Biochemist: Here are the target, a DUF3297 family protein from Comamonadaceae, and the starting nanobody.

Target: MSESNATRPALPDHLSIDPRSPHHVAAVFEHDIGIRFNGKERSDVEEYCVSEGWIKVPAGKTVDRKGRPLLLKLKGQVEAFYR

Starting design: QVQLQESGGGLVQAGGSLRLSCAASGNIFRFANMGWYRQAPGKERELVASITRGGDTNYADSVKGRFTISRDNAKNTVYLQMNSLKPEDTAVYYCAAVVGSRGNPDGIDEEDVDYWGQGTQVTVSS

A model of the two together, with the target as the first chain:
Amino acid sequence: MSESNATRPALPDHLSIDPRSPHHVAAVFEHDIGIRFNGKERSDVEEYCVSEGWIKVPAGKTVDRKGRPLLLKLKGQVEAFYR
Amino acid sequence: QVQLQESGGGLVQAGGSLRLSCAASGNIFRFANMGWYRQAPGKERELVASITRGGDTNYADSVKGRFTISRDNAKNTVYLQMNSLKPEDTAVYYCAAVVGSRGNPDGIDEEDVDYWGQGTQVTVSS
């Protein structure tokens, strides 16, 4: 009677979308994840840490010399959840 | 595990059209810059078209005006509409994804690809 949660790992304290990051957990991304920052959901979060209280998000249209978006680290209250 | 699944390949006459689809499993698509590569026998794999997660497109010179890349974020799917097909377009076509901020407007470097599809054969006969 535990079929509903057999394949869904607990959401980590620290998670990155980047498969090359040591904080990437591929199994988590087989599911739909939400992130709230200071109580408001954001769809642009590329990395978070709940215990340290931050998210990383793209800095709008600002890019580095290779055309890659710069990331901003925003400090605040972080909540991660499965939808 | 996150997987890319191509469909829509096959045999078509020169001058014809095909639409390739690539569906991404899981929740990586909204973060991904997507591309189509192709590899003909005896040739290096080459980027055909790319689309950033923001919708900016890039094309190889050999396909400009004939191929159109697009994406449907609600379906986690990228498409390659291939019109006016030529025998030279015969190849295995691969879907490729680069997750996050490593994509750029000039296309996708093969070494940066995080996920590959298994490939779909497109054969254009005269």
């Amino acid at each position: 009677m535990s079929e509903s949660n057999a394949t869904r790992p607990a959401l980590p304290d620290h998670l990155s979308i980047d498969p090359r990051s040591p904080h990437h957990v591929a199994a988590v991304f087989e599911h739909d994840i939400g992130i709230r920052f200071n109580g408001k959901e954001r769809s642009d979060v590329e990395e978070y840490c709940v215990s340290e209280g931050w998210i990383k998000v793209p800095a709008g249209k600002t890019v580095d010399r290779k055309g890659r978006p710069l990331l901003l680290k925003l400090k605040g209250q972080v909540e991660a959840f499965y939808r | 595990q996150v997987q890319l699944q191509e469909s829509g390949g096959g045999l078509v006459q020169a001058g014809g059209s095909l639409r390739l689809s690539c569906a991404a499993s899981g929740n990586i698509f909204r973060f991904a810059n997507m591309g189509w590569y192709r590899q003909a026998p005896g040739k290096e794999r080459e980027l055909v078209a790319s689309i950033t997660r923001g919708g900016d497109t890039n094309y190889a010179d050999s396909v400009k005006g004939r191929f159109t890349i697009s994406r449907d974020n609600a379906k986690n799917t990228v498409y390659l509409q291939m019109n006016s097909l030529k025998p030279e377009d015969t190849a295995v076509y691969y879907c490729a994804a680069v997750v996050g901020s490593r994509g750029n407007p000039d296309g996708i470097d093969e070494e940066d690809v995080d996920y590959w599809g298994q490939g779909t054969q497109v054969t254009v006969s005269s």

How does the nanobody sit?

Structural biologist: The structures and binding effects here are all predicted, and none is measured. Numbering is sequential along each chain, not by an antibody scheme. The binder's CDR3 lies along the target loop carrying Ile17, Asp18, Pro19 and Arg20, and also reaches Glu46, Arg68 and Pro69. CDR1 meets the target's Ile17 and Phe29, while Arg53 in CDR2 forms a salt bridge with the target's Glu46. Each trial is compared with the baseline, the best design so far.

Biochemist: The first trial is R102Q, in CDR3. What does that arginine touch?

Structural biologist: It forms a salt bridge with the target's Asp18 and lies against Arg20, a like charge. The edit brings a predicted loss and is dropped. No reliable pose emerges, so I can only infer that neutral glutamine misses the attraction to Asp18.

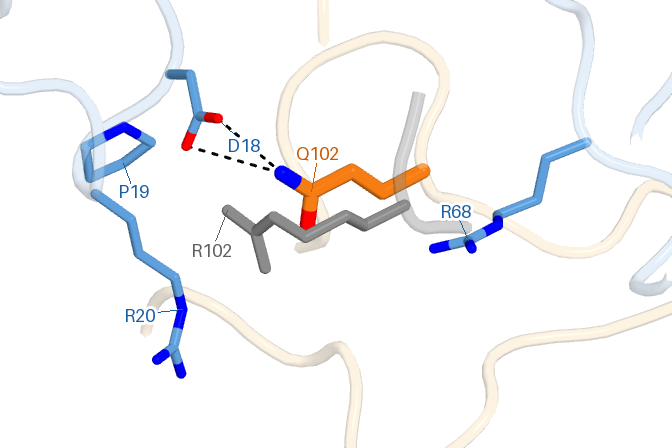
R102Q is shown with the old side chain in gray, the new one in orange, and target Asp18, Pro19, Arg20 and Arg68 in blue. Only one of the repeated predictions is pictured each time, with dashes for its possible hydrogen bonds; a bond that most other predictions lack is treated as absent in the text.

Biochemist: What about R102K, replacing that same arginine between the target's Asp18 and Arg20?

Structural biologist: That gives a large predicted gain and becomes the baseline. Lys102 keeps the salt bridge and rests against Asp18, though Arg20 is still near. The binder's Pro105 now meets Pro69, and Val113 makes a backbone hydrogen bond to Arg20. Lysine's smaller charged tip probably serves Asp18 with less crowding of Arg20.

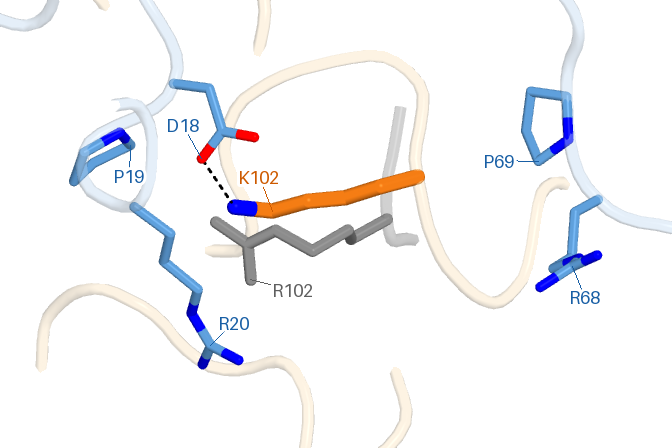
R102K is shown with target Asp18, Pro19, Arg20, Arg68 and Pro69.

Biochemist: Next come N27F and F31L together, in CDR1.

Structural biologist: Asn27 shares a backbone hydrogen bond with the target's Phe29, and Phe31 lies against Ile17, Asp44, Val45 and Glu46. The pair yields a predicted gain and is carried forward. Phe27 only grazes Phe29, and Leu31 retains Ile17 and Asp44. The binder's Ile28 picks up Ile17, and its Arg30 picks up Ser43. CDR1 may settle more closely, but neither edit can be credited alone.

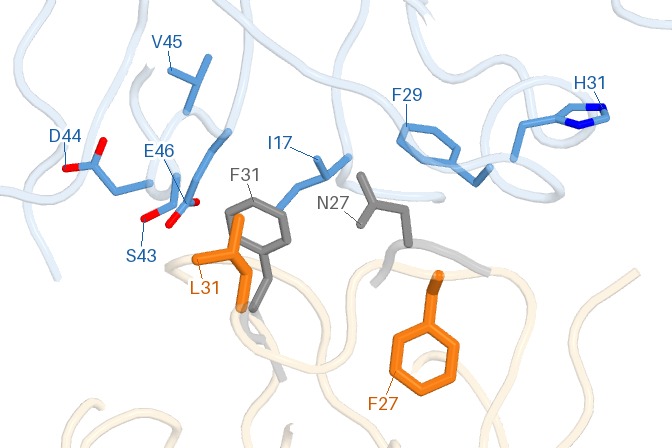
F31L and N27F appear with target residues including Ile17, Phe29, Ser43 and Asp44.

Biochemist: And V99K with Y115F?

Structural biologist: Both sit in CDR3. Val99 contacts the target's Ile17 and Pro19, and Tyr115 also leans on Pro19. The result is a large predicted loss, with no trustworthy pose, so neither stays. A charge on that nonpolar patch seems the likelier problem, though the missing tyrosine hydroxyl could contribute.

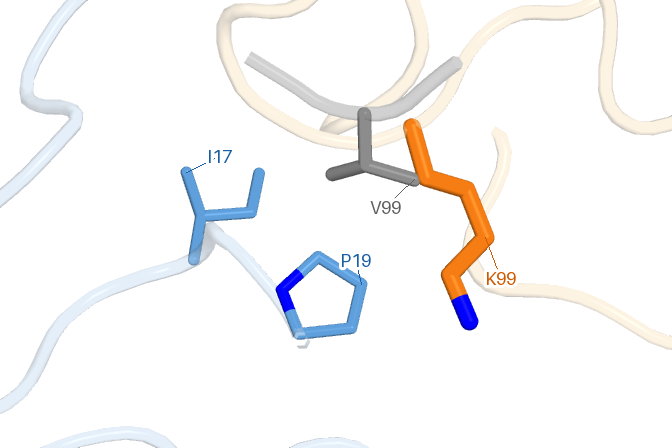
V99K is shown beside target Ile17 and Pro19.

Biochemist: G103A adds just a methyl group to CDR3. What is nearby?

Structural biologist: Gly103 skims the target's Gly67, Arg68 and Pro69. A predicted loss follows, and glycine stays. Alanine still brushes Gly67 and Arg68, but the binder's Ile28, Ser101 and Lys102 lose their packing with Ile17, Leu71 and Asp18, respectively. The loop may need a backbone shape that comes easily only to glycine.

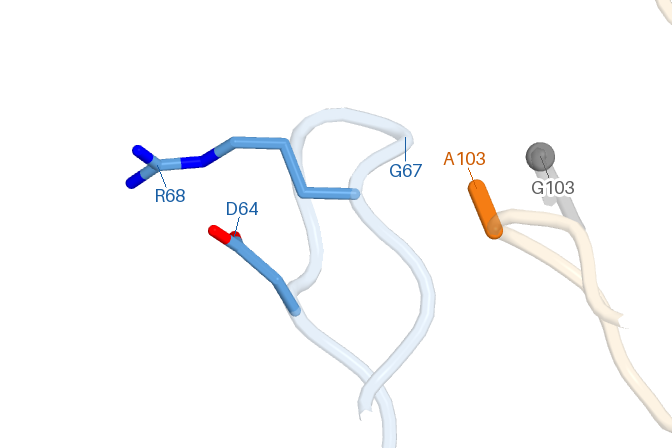
G103A is shown with target Asp64, Gly67 and Arg68.

Biochemist: How does D56E fare, in CDR2?

Structural biologist: Asp56 forms a salt bridge with the target's Lys61. Predicted binding is essentially unchanged, so the baseline stands. Glutamate makes the same bridge, presumably because the flexible lysine accommodates either length.

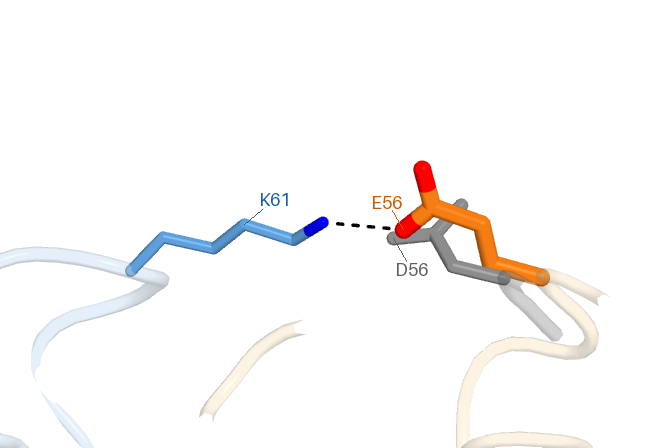
D56E is shown with target Lys61.

Biochemist: Back in CDR1, what happens with R30K and A32F?

Structural biologist: The binder's Arg30 rests on the target's Ser43 and hydrogen bonds to its backbone, while Ala32 has no consistent partner. Together the edits produce a predicted loss and are discarded. Lys30 touches Ser43 without the hydrogen bond, and Phe32 just reaches Ile17 and Pro19. The binder's Val99 trades Pro19 for Asp18, Arg53 gains Pro58, Ile28 leaves Ile17, and the bridge to Lys61 disappears. Either the lost bond or the added bulk could be responsible.

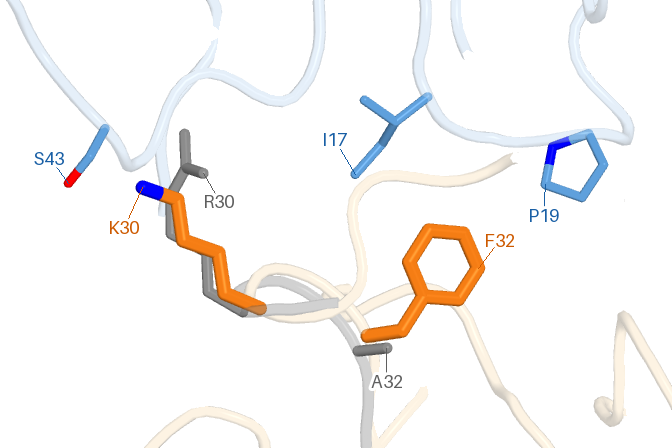
R30K and A32F appear with target Ile17, Pro19 and Ser43.

Biochemist: What does D112E do in CDR3?

Structural biologist: In the baseline, Asp112 holds the target's Arg20 through a backbone hydrogen bond. The prediction hardly moves, and the edit is left out. Glutamate keeps that bond, as one might expect when the main chain does the work.

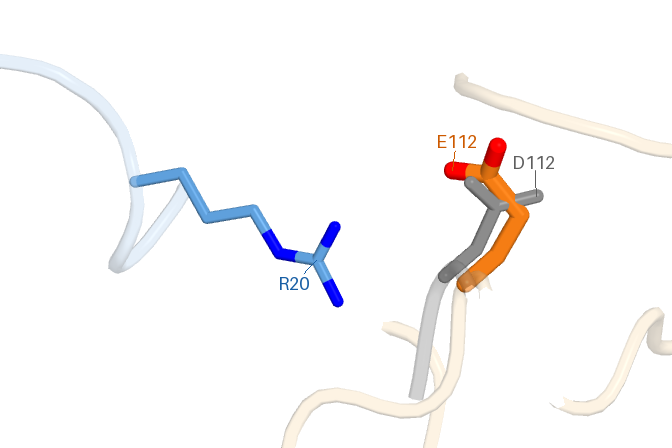
D112E is shown with target Arg20.

Biochemist: Suppose R30K is combined with K102R.

Structural biologist: Arg30 has its hydrogen bond to the target's Ser43, and Lys102 its salt bridge to Asp18. This time the predicted loss is large, and both are rejected. Lys30 scarcely reaches Ser43, while Arg102 keeps the bridge but presses against Arg20 again. The binder's Asp112 gains a bridge to Arg68, yet Ile28, Val99 and Pro105 each lose a nonpolar contact. The earlier single edit suggests that arginine at 102 explains at least part of this.

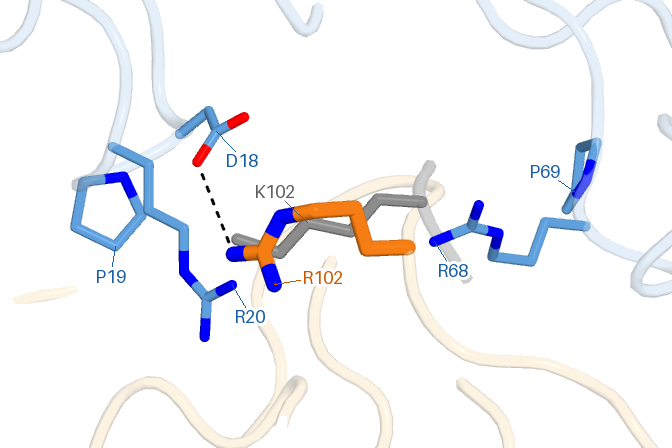
K102R is shown with target Asp18, Pro19, Arg20, Arg68 and Pro69.

Biochemist: Where does D114V sit?

Structural biologist: Asp114, in CDR3, lies on the target's Pro19 and forms a salt bridge with Arg20, close to the like-charged Asp18. Valine causes a large predicted loss, so aspartate remains. Val114 touches Pro19 and Arg20 but cannot pair charges. The binder's Asp112 also loses its hydrogen bond to Arg20, and Val99 leaves Pro19. The bridge apparently outweighs any repulsion from Asp18, perhaps by holding Arg20 in place.

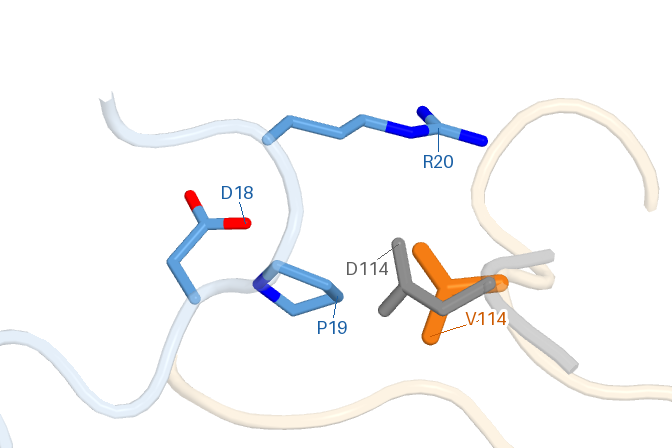
D114V is shown with target Asp18, Pro19 and Arg20.

Biochemist: L31V shortens a CDR1 side chain. With what effect?

Structural biologist: Leu31 spans the target's Ile17 and Asp44. Shortening it leads to a large predicted loss, and leucine is retained. Valine reaches only Ile17, while the binder's Ile28 and Ser101 lose Ile17 and Leu71, respectively. It is probably too short to fill this space.

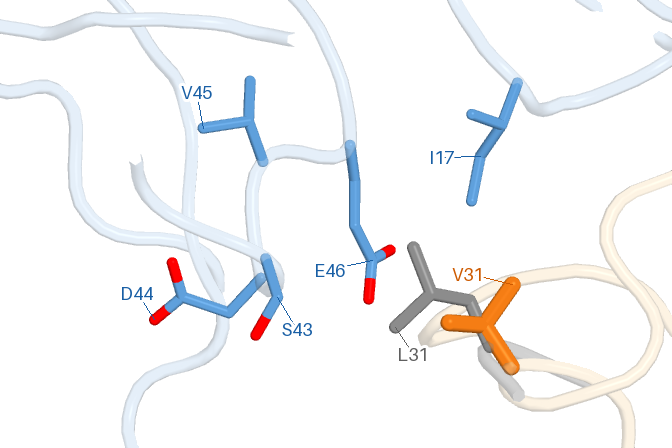
L31V appears with target Ile17, Ser43, Asp44, Val45 and Glu46.

Biochemist: Then F27M in CDR1, with G100A in CDR3?

Structural biologist: Phe27 lightly touches the target's Phe29, and Gly100 brushes Ile17 and Glu46. A large predicted loss rules the pair out. Met27 makes similarly faint contact, whereas Ala100 presses on Ile17 and Asp18. The packing that G103A disturbs at the binder's Ile28, Ser101 and Lys102 is lost again. The methyl may wedge the surfaces apart, though the trial cannot separate the edits.

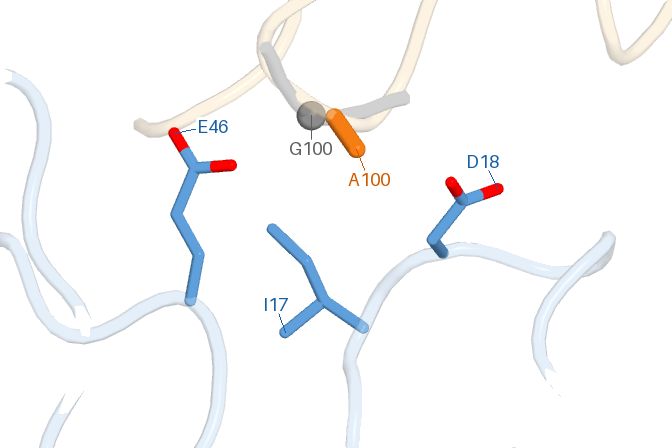
G100A is shown with target Ile17, Asp18 and Glu46.

Biochemist: What about F27W alone, in place of that light touch on the target's Phe29?

Structural biologist: It comes out as a large predicted loss and is not kept. Trp27 contacts the target's Leu15, Ile17, Phe29, Ile33, Ile35 and Tyr48, and hydrogen bonds to the backbone of Val45. But the binder's Arg30 gives up its bond to Ser43 for Asp32 and Ile33, Gln1 loses its hydrogen bond to Glu30, and Ile28 leaves Ile17. Burying so large a ring may distort the fit, so more contact need not mean a better design.

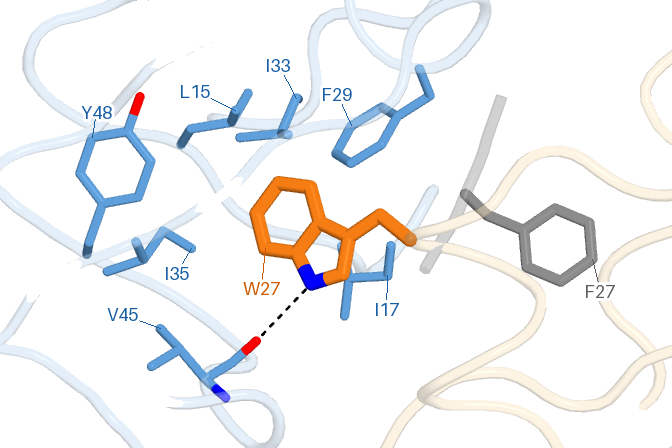
F27W is shown with the old binder laid onto the new pose, amid target Leu15, Ile17, Phe29, Ile33, Ile35, Val45 and Tyr48.

Biochemist: Now take D56E together with N104P.

Structural biologist: Asp56 pairs with the target's Lys61, and Asn104, in CDR3, has no regular contact. The predicted effect is about neutral, so neither is adopted. Glu56 preserves the bridge, and Pro104 finds no partner either. The binder's Ile28 and Pro105 lose Ile17 and Pro69, which suggests those contacts are not decisive by themselves.

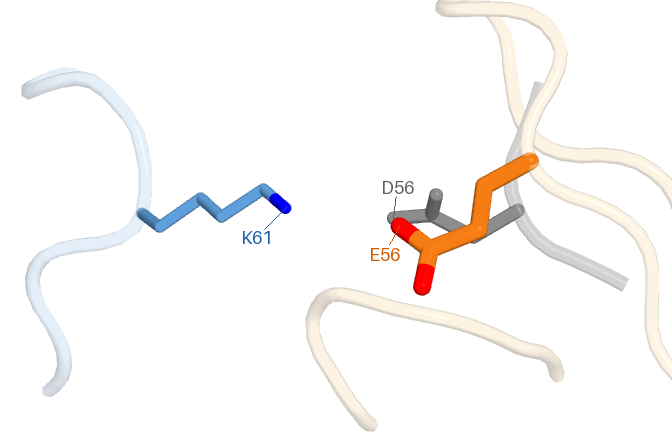
D56E appears beside target Lys61.

Biochemist: And D112W, where aspartate makes that backbone hydrogen bond to the target's Arg20?

Structural biologist: There is no clear predicted gain or loss, and the baseline holds. Tryptophan keeps the bond and lies against Arg20, while the binder's Ser101 slips off Leu71. As with glutamate, the side chain seems secondary here.

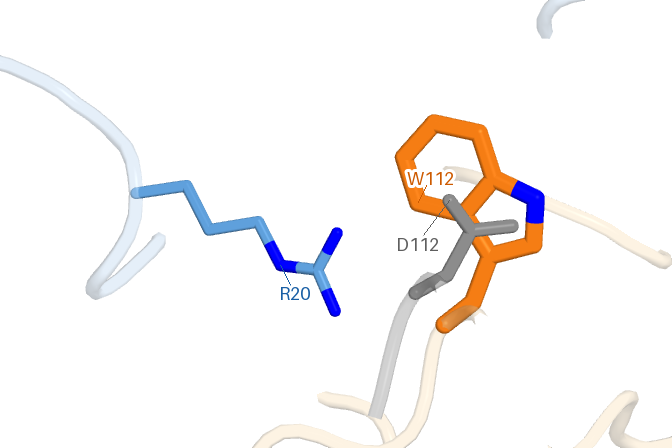
D112W is shown with target Arg20.

Biochemist: Does M34L matter?

Structural biologist: Met34, in CDR1, makes no lasting contact with the target. Predicted binding stays level, and the edit is set aside. Leucine makes none either, and probably just substitutes within the nanobody's own core.

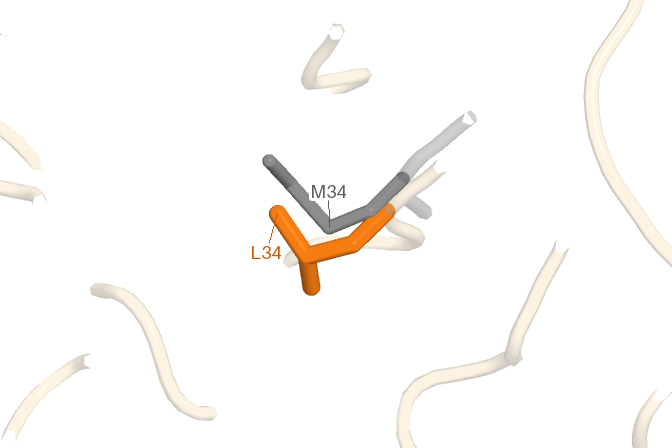
M34L is shown with no target residue close enough to draw.

Biochemist: How about G54Y, in CDR2?

Structural biologist: Gly54 has no stable contact with the target. Tyrosine delivers a predicted gain and joins the baseline. It lies against the target's Gly60 and Lys61 and hydrogen bonds to the backbone of Gly60. A glycine leaves the backbone accessible, which likely suits a flat ring with a hydroxyl.

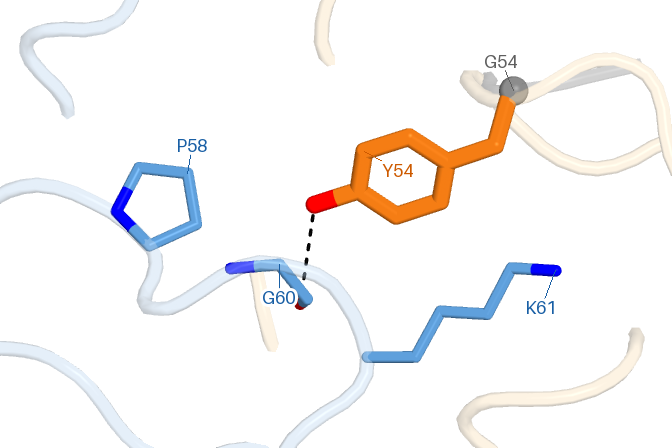
G54Y is shown with target Pro58, Gly60 and Lys61.

Biochemist: K102E reverses the charge that pairs with the target's Asp18 beside Arg20. What follows?

Structural biologist: A large predicted loss, so lysine stays. The pose shifts, and Glu102 ends up against the target's Pro58, Val63 and Pro69. The binder's Glu111 gains a bridge to Lys66, but Leu31 leaves Asp44, Tyr54 loses its packing with Gly60, and Ser101 loses its backbone bond to Glu46. Repulsion from Asp18 is the likely cause, consistent with both positive residues faring better here than glutamine.

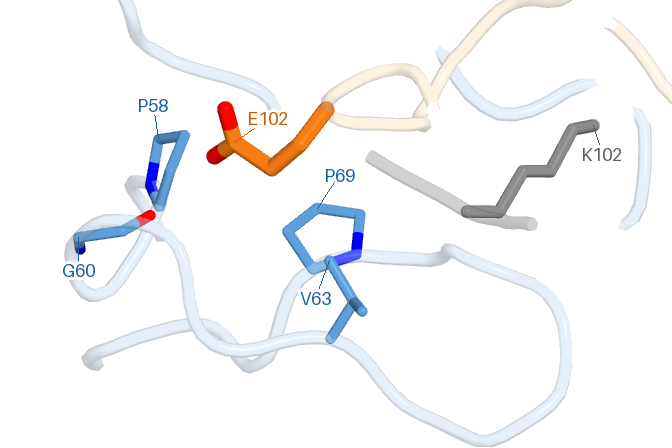
K102E is shown with the old binder laid onto the new pose, near target Pro58, Gly60, Val63 and Pro69.

Biochemist: Which design is best overall?

Structural biologist: The one carrying N27F, F31L, G54Y and R102K, a large predicted gain over the start, with a confidently modelled interface.

Final design: QVQLQESGGGLVQAGGSLRLSCAASGFIFRLANMGWYRQAPGKERELVASITRYGDTNYADSVKGRFTISRDNAKNTVYLQMNSLKPEDTAVYYCAAVVGSKGNPDGIDEEDVDYWGQGTQVTVSS

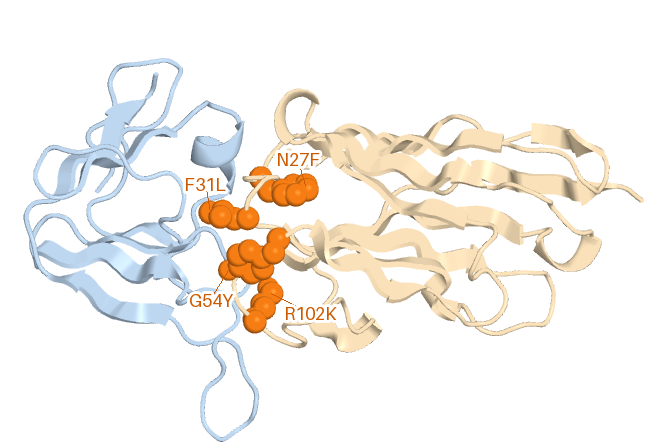
The final complex has the target in pale blue, the binder in pale orange, and the side chains that differ from the start as orange spheres.

Biochemist: So what does this target want from a binder?

Structural biologist: The predictions favor a close fit to its loop from Ile17 to Arg20, with matched charges: lysine at binder position 102 for Asp18, and aspartate at 114 for Arg20. Binder residues 111 to 113 hold Arg20 through their backbone, leaving the side chain at 112 fairly free. The target's Ile17 and Pro19 are covered by the binder's Ile28, Leu31, Val99 and Tyr115. Around that centre, the best model has binder Arg30 bonding to Ser43, Arg53 and Ser101 engaging Glu46, Tyr54 lying on Gly60, and an acid at 56 pairing with Lys61.

In the binder, the predictions argue against arginine, glutamine or glutamate at 102, valine at 31 or 114, tryptophan at 27, and alanine at 103. More tentatively, since these edits come only in pairs, they favor keeping Arg30, a small residue at 32, an uncharged one at 99 and glycine at 100.